The target is the plasmid transfer protein TraF from Escherichia coli.

Target sequence: ARVNTTKSIPVGLYWTSSAPVEKGAYVLFCPPQLGVFDDAKERGYIGAGFCQGGYGYMMKRVLAAKDDAVAVADDGVRVNGELLPLSAPIKADKAGRPLPRYQSNSYTLGNSEVLLMSDVSATSFDGRYFGPINRSQIKTVIRPVITW

Starting nanobody sequence: EVQLVESGGGLVQPGGSLTLSCAASGFTFSDYIMAWYRQAPGKKRELVAGVSTRGRTHYMDSVKGRFTISRDNAKNSVYLQMNSLRAEDTAVYYCAAVDPEMVSSVYWGQGTLVTVSS

In silico complex, binder last:
């Protein structure tokens, strides 16, 4: 059998939107070009694509943005003091390889910071492992046609 | 190694029925959106139907009520039941697997030809 990857979003499964990037939105973004994402690509948590560093787009939800207080601890991610569901980082992937251990005391996000997470997947490779990122990495807001 | 293997295509008269199957391996099947796309000669590939990781379904307007997508996570398989087939349904049908969080990376099968002709 033959398998191909595409370097664009799958037509019909997601719609792009001109809505502003704000808390609650689903977004496509390019992972920042950092070692943690090179490792993630090598391990298959992120795909290949047109992003700088050869990464593919990822889709996550904006769960914190400007003026939100974010803390990341072993028991999970807190936004404005409230623990996000299913947010506890795990120590190793299914293959036993160690996952990044990002930790942060509570701090308030600045104008250009967003916390990108899944609120439906306990195994999501997301801000529980790499923290907030610059909103300049966001390519577009999307509306999923098929959600989880 | 990821594999998606389609089967069930063929020649059928208008008004007839076919069931397409796609057997998947090499990834955690239940974590992926599964979909059927089709491509007629000279046309862009288009979504026919999708089924989410939690079993929610979506169909293109022209196939609603005629086609049914389903998945069986125990057998790592997705199916497309096609009823009331029309000439415009003639295409190569492709199984696709999409990680909902790696949306630019789609695994594709090789395709199976469906021909609807009187």
């Amino acid at each position: 059998a033959r398998v191909n990857t595409t370097k664009s979003i799958p037509v019909g499964l997601y719609w792009t939107s001109s809505a502003p990037v704000e808390k609650g939105a689903y977004v496509l973004f390019c992972p920042p070009q950092l070692g943690v994402f090179d490792d993630a690509k090598e391990r298959g948590y992120i795909g290949a694509g047109f992003c700088q560093g050869g990464y593919g787009y990822m889709m996550k939800r904006v769960l914190a943005a400007k003026d939100d207080a974010v803390a990341v601890a072993d028991d999970g991610v807190r936004v404005n003091g409230e623990l996000l569901p299913l947010s506890a980082p795990i120590k190793a992937d299914k293959a036993g390889r160690p996952l990044p251990r990002y930790q942060s005391n509570s701090y308030t996000l600045g104008n250009s910071e967003v916390l990108l997470m899944s609120d439906v997947s306990a195994t999501s490779f997301d801000g529980r492992y790499f923290g907030p990122i610059n909103r300049s990495q966001i390519k577009t807001v999307i509306r999923p046609v098929i959600t989880w | 190694e990821v594999q998606l293997v389609e089967s069930g295509g063929g020649l059928v008269q208008p008004g007839g029925s076919l069931t397409l199957s796609c057997a998947a391996s090499g990834f955690t099947f239940s974590d992926y959106i599964m979909a059927w796309y089709r491509q007629a000669p000279g046309k862009k590939r288009e979504l026919v139907a999708g089924v989410s990781t939690r079993g929610r379904t979506h169909y293109m307007d022209s196939v609603k009520g005629r086609f049914t997508i389903s998945r069986d996570n125990a057998k790592n398989s997705v199916y497309l039941q096609m009823n009331s087939l029309r000439a415009e349904d003639t295409a190569v049908y492709y199984c696709a697997a999409v990680d909902p969080e790696m949306v630019s990376s789609v695994y594709w099968g090789q395709g199976t030809l469906v021909t609807v002709s009187s």

All structures and outcomes here are computed predictions, untested by experiment.

## Serine to glycine

Does S104G, in the binder's CDR3, leave binding unchanged?

Result: No, predicted binding goes down. S104 rests against target Y57 and hydrogen-bonds to its backbone. Glycine may lose that support and loosen the loop, though the mutant's position on the target is uncertain. The starting design remains the parent, on which further changes are made.

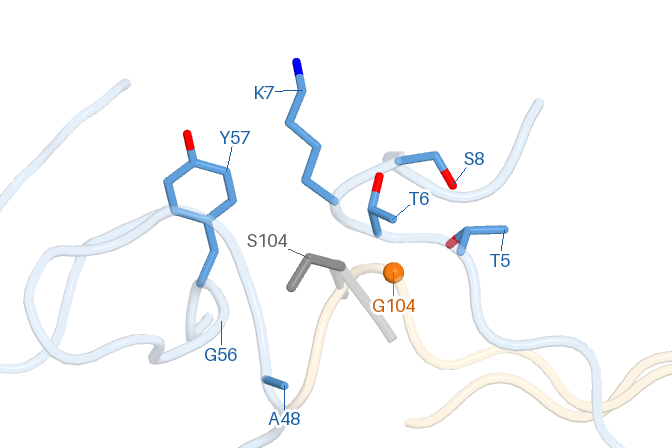
S104G near target T6, S8 and Y57, with the old side chain gray, the new residue orange and the target's residues blue. Throughout, dashed lines are the polar contacts of just the one model drawn; the text follows the consensus of the predictions, so the two can differ.

## Serine to tryptophan

Would S52W, in CDR2, make the binder better?

Result: Probably not; it looks unchanged. Serine touches target I146, while tryptophan also reaches L13 and W148 and hydrogen-bonds to the I146 backbone. Lost CDR3 packing may offset these gains. We keep the parent.

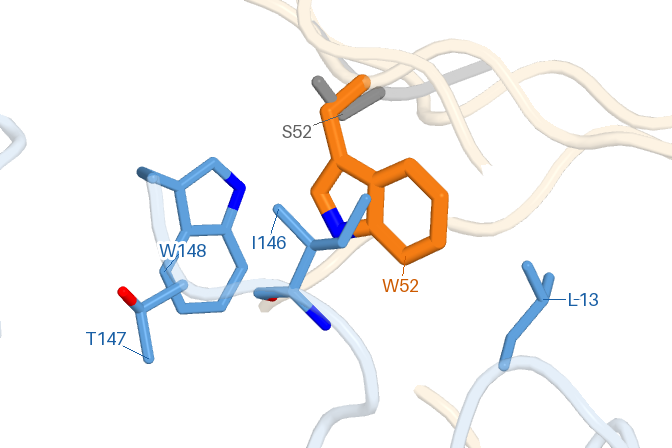
S52W beside target L13, I146 and W148.

## Threonine to isoleucine

What does T53I, in CDR2, do to affinity for the target?

Result: It is predicted to leave it about the same. Both side chains only graze target W148, so the extra hydrophobic surface seems to find little use. The change is dropped.

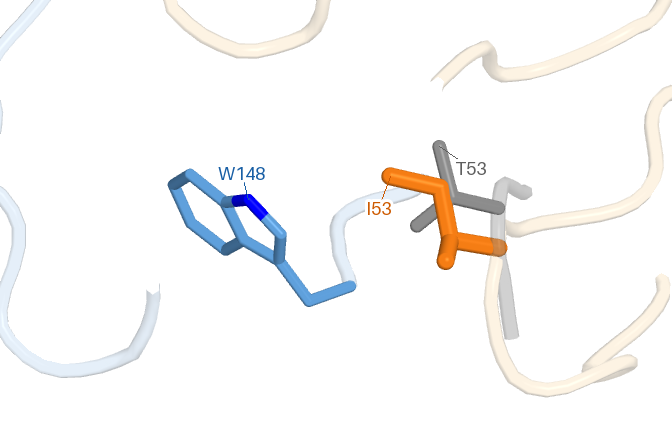
T53I beside target W148.

## Glutamate to tyrosine

Is binding unchanged by E101Y, in CDR3?

Result: No, modelled binding falls. E101 forms a salt bridge with target K60 and hydrogen bonds with target S124 and the M59 backbone. Tyrosine cannot be placed reliably, but losing the charge opposite K60 is a plausible cost. E101 stays.

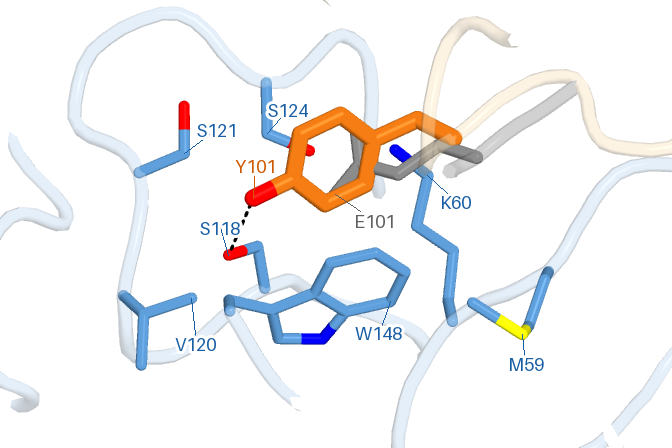
E101Y with target M59, K60 and S124.

## Serine to aspartate

Would S105D, in CDR3, improve the binder?

Result: Probably not; it looks much the same. Serine skims target G47 and A48, and aspartate skims G44, I46 and G47, finding no partner for its charge. The parent stands.

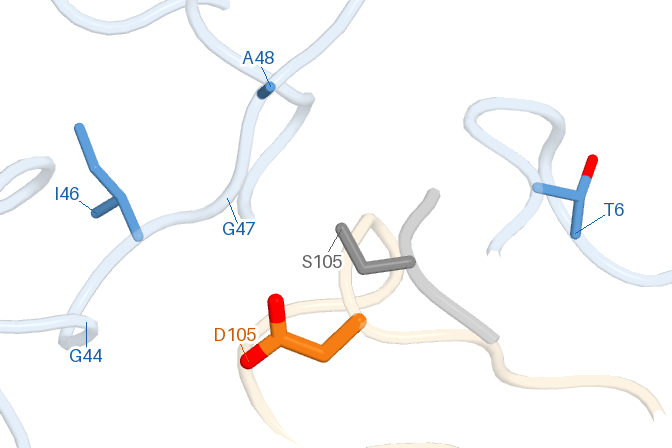
S105D near target G44, I46, G47 and A48.

## Methionine to alanine

A basic question: what does M102A, in CDR3, do to affinity?

Result: Predicted affinity hardly moves. Methionine lies against target Y45 and I46, which alanine scarcely reaches. That packing may be dispensable, or balanced by new contacts from binder E101. We keep M102.

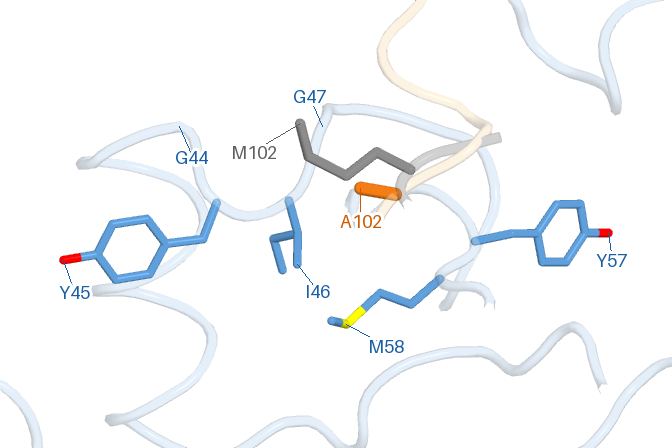
M102A near target Y45, I46, Y57 and M58.

## Glycine to aspartate

Does G50D, in CDR2, leave binding as it is?

Result: No, predicted binding drops sharply. G50 lies just within reach of target I146, and the mutant has no dependable binding arrangement. Perhaps a charged side chain cannot fit beside this hydrophobic surface. The change is discarded.

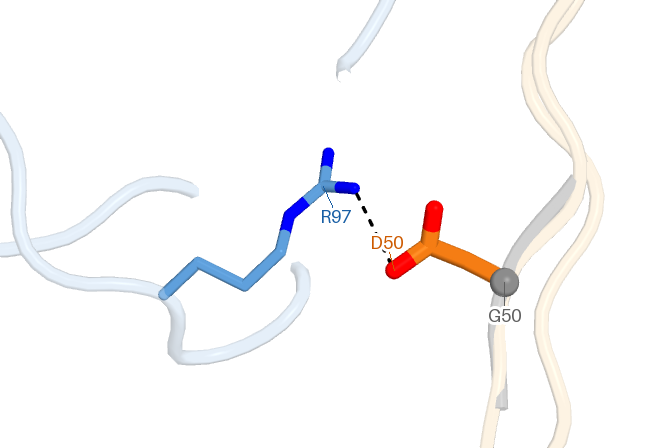
G50D with target R97, the old binder laid onto the new pose.

## Threonine to phenylalanine

Would T53F, in CDR2, make a better binder?

Result: Probably not; it looks level with the parent. The ring settles against target W148, which threonine only brushes. However, binder E101 loses its backbone bond to target M59 and its packing with K60, possibly cancelling the benefit. T53 stays.

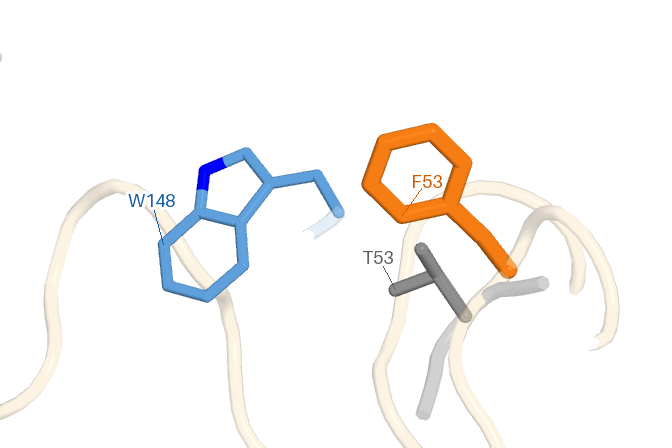
T53F beside target W148.

## Threonine to tyrosine

What does T53Y, at the same position, do to affinity?

Result: It reduces predicted affinity. Threonine's light touch on target W148 gives way to an uncertain pose. Since isoleucine and phenylalanine are tolerated, the hydroxyl at the ring's tip is a suspect, but the contacts offer no explanation. We keep the parent.

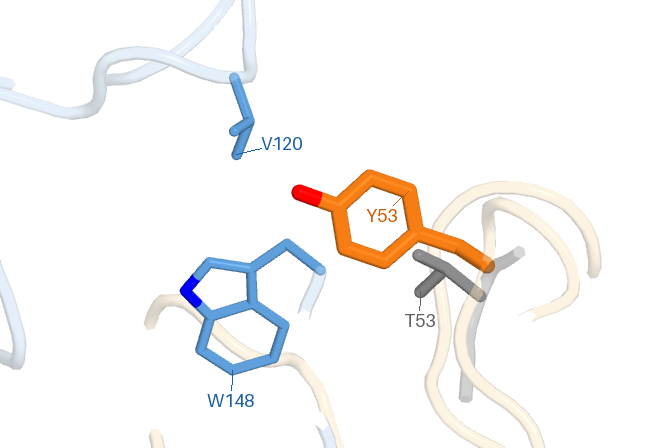
T53Y with target V120 and W148.

## Methionine to tryptophan

Does M102W, in CDR3, leave binding unchanged?

Result: Yes, predicted binding is about the same. The side chain trades target Y45 and I46 for Y26, M59, P144 and T147, while binder E101 loses its backbone bond to target M59. Neither shrinking nor enlarging this residue appears to help, and M102 remains.

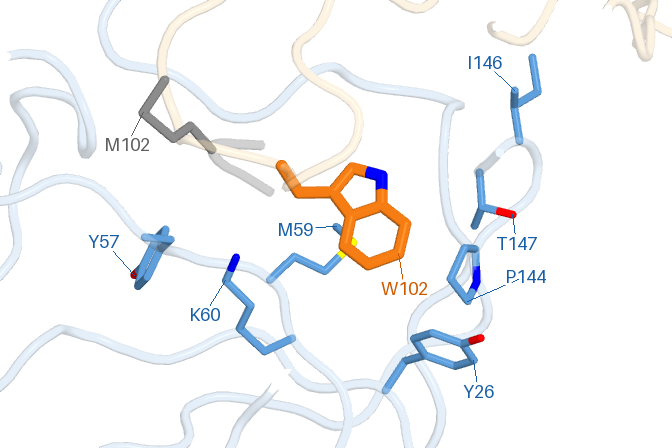
M102W among target Y26, M59, P144 and T147.

## Aspartate to tyrosine

Would the binder be better with D31Y, in CDR1?

Result: Probably not; it looks unchanged. Aspartate hardly meets target K94, whereas tyrosine leans on it and forms a hydrogen bond. This may be worth little, or be offset by packing lost at target L13, Y45 and K60. The parent is retained.

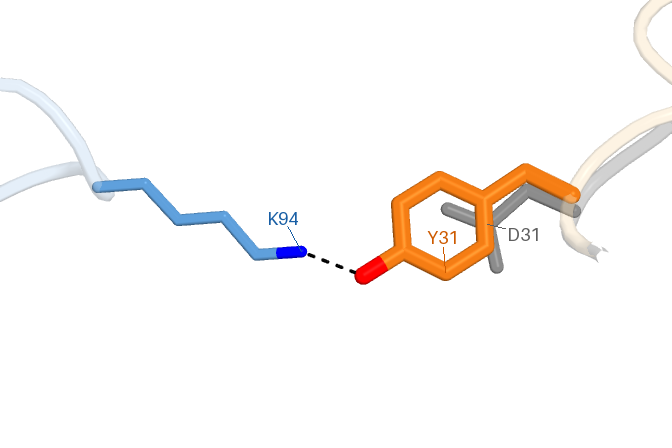
D31Y beside target K94.

## Histidine to lysine

How does H58K, in CDR2, affect affinity?

Result: It leaves computed affinity essentially alone. Both residues contact target V145, so lysine's hydrocarbon stem can apparently stand in for the ring. The change is not carried forward.

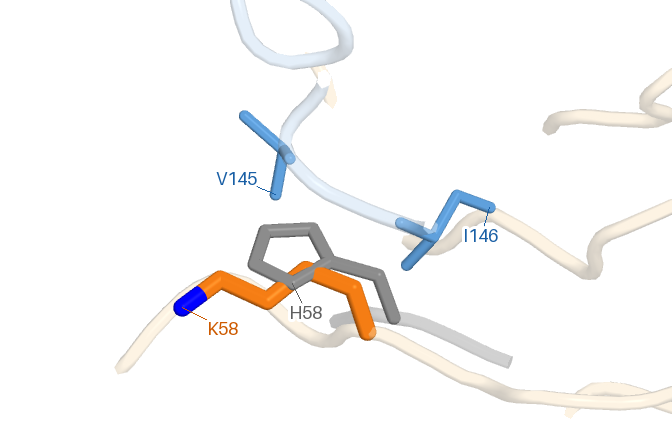
H58K beside target V145 and I146.

## Arginine to serine

Does binding stay the same with R56S, in CDR2?

Result: No, it is predicted to weaken. Arginine makes only glancing contact with target I146 and T147, and the mutant's placement is unresolved, so the contacts do not explain the loss. R56 stays.

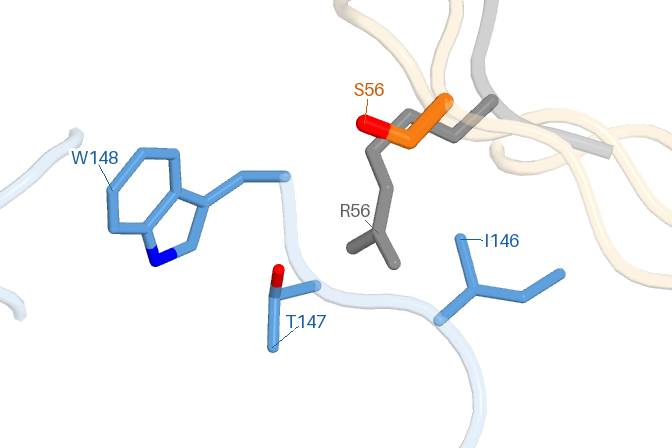
R56S near target I146, T147 and W148.

## Valine to proline

Would V103P, in CDR3, make the binder better?

Result: Probably, yes. Valine nestles among target I9, Y14 and L28; proline keeps these contacts and adds M59. Its ring may fit this hydrophobic patch while restraining the loop. Elsewhere, binder S52 gains packing and T53 gains hydrogen bonds with target T147. This mutant becomes the parent.

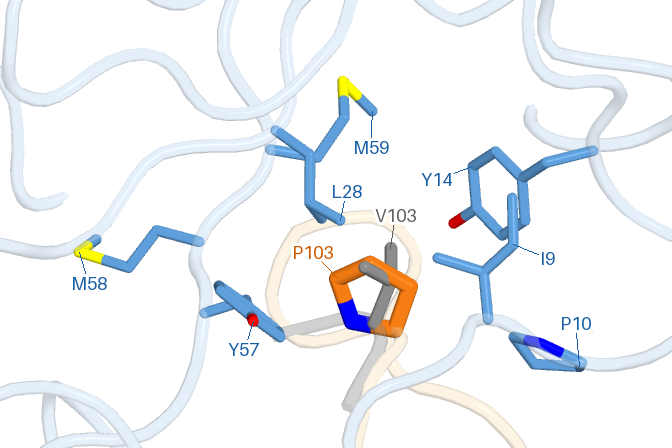
V103P among target I9, Y14, L28 and M59.

## Changes in two loops

What does H58I/E101D, in CDR2 and CDR3, do to affinity?

Result: It raises predicted affinity. I58 covers target V145 and I146, as histidine does in the parent, but with a wholly nonpolar side chain. The shorter D101 keeps the salt bridge to target K60 and the backbone bond to M59, giving up K60 packing and the S124 hydrogen bond. Binder A35 and Y37 gain contacts with target L13 and P10, respectively. Neither change is tested alone, so we cannot assign the credit. Both join V103P in the parent.

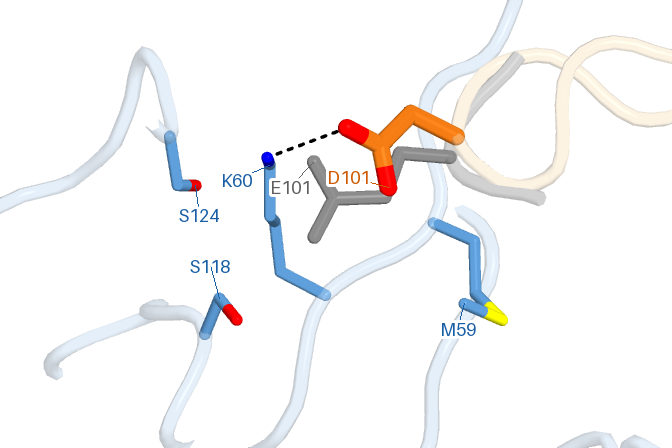
E101D with target M59, K60 and S124.

## Aspartate to arginine

Does D99R, in CDR3, leave binding unchanged?

Result: No, predicted binding goes up. Aspartate merely brushes target Y14, while the longer arginine hydrogen-bonds to the backbone of target G44 and Y45. Its ability to donate to carbonyl oxygens probably helps. Binder R54 also gains a bond to the backbone of target V120, while binder R56 loses one to target W148. The change is kept.

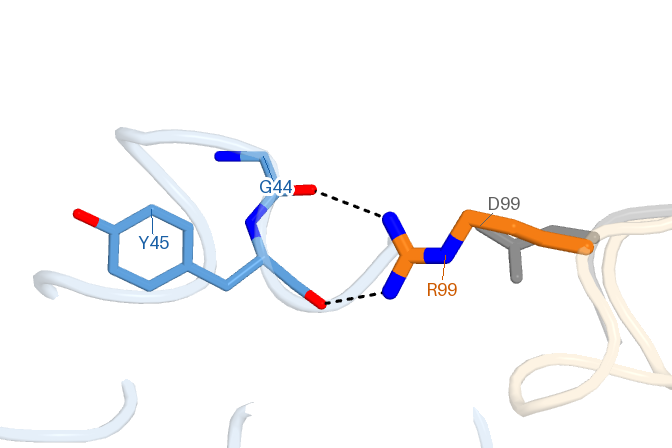
D99R beside target G44 and Y45.

## What does TraF want from a binder?

The best design carries H58I/D99R/E101D/V103P and is predicted to be far better than the start, with a confidently modelled interface.

Final sequence: EVQLVESGGGLVQPGGSLTLSCAASGFTFSDYIMAWYRQAPGKKRELVAGVSTRGRTIYMDSVKGRFTISRDNAKNSVYLQMNSLRAEDTAVYYCAAVRPDMPSSVYWGQGTLVTVSS

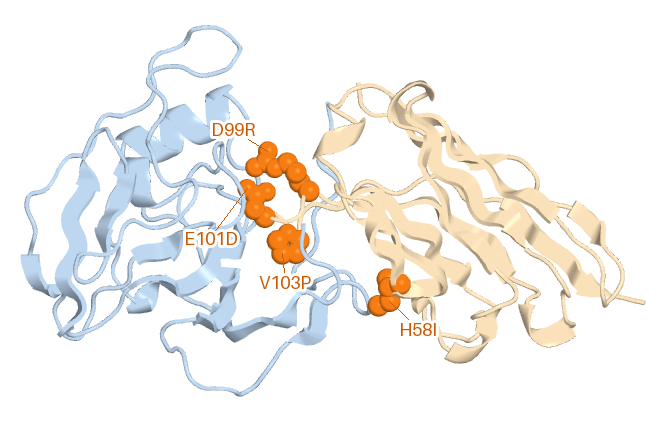
The final complex, with the target pale blue, the binder pale orange and the side chains of H58I/D99R/E101D/V103P as orange spheres.

In the binder's CDR3, the predictions favor proline at 103 against target I9, Y14, L28 and M59, an acidic residue at 101 opposite target K60, and arginine at 99 reaching the backbone of target G44 and Y45. They also favor keeping serine at 104 beside target Y57.

Around that loop, the modelled interface is largely hydrophobic. Binder I33, A35 and L47 gather on target L13, and binder I58 covers target V145 and I146. Binder Y37 adds hydrogen bonds to the backbone of target P10 and V11.

The predictions argue most strongly against aspartate at binder position 50, and also against tyrosine at 53 or 101, serine at 56 and glycine at 104. Larger rings at 31, 52, 53 and 102 make new contacts without a predicted gain, so judge each change by what the whole interface keeps as well as by what the new side chain touches.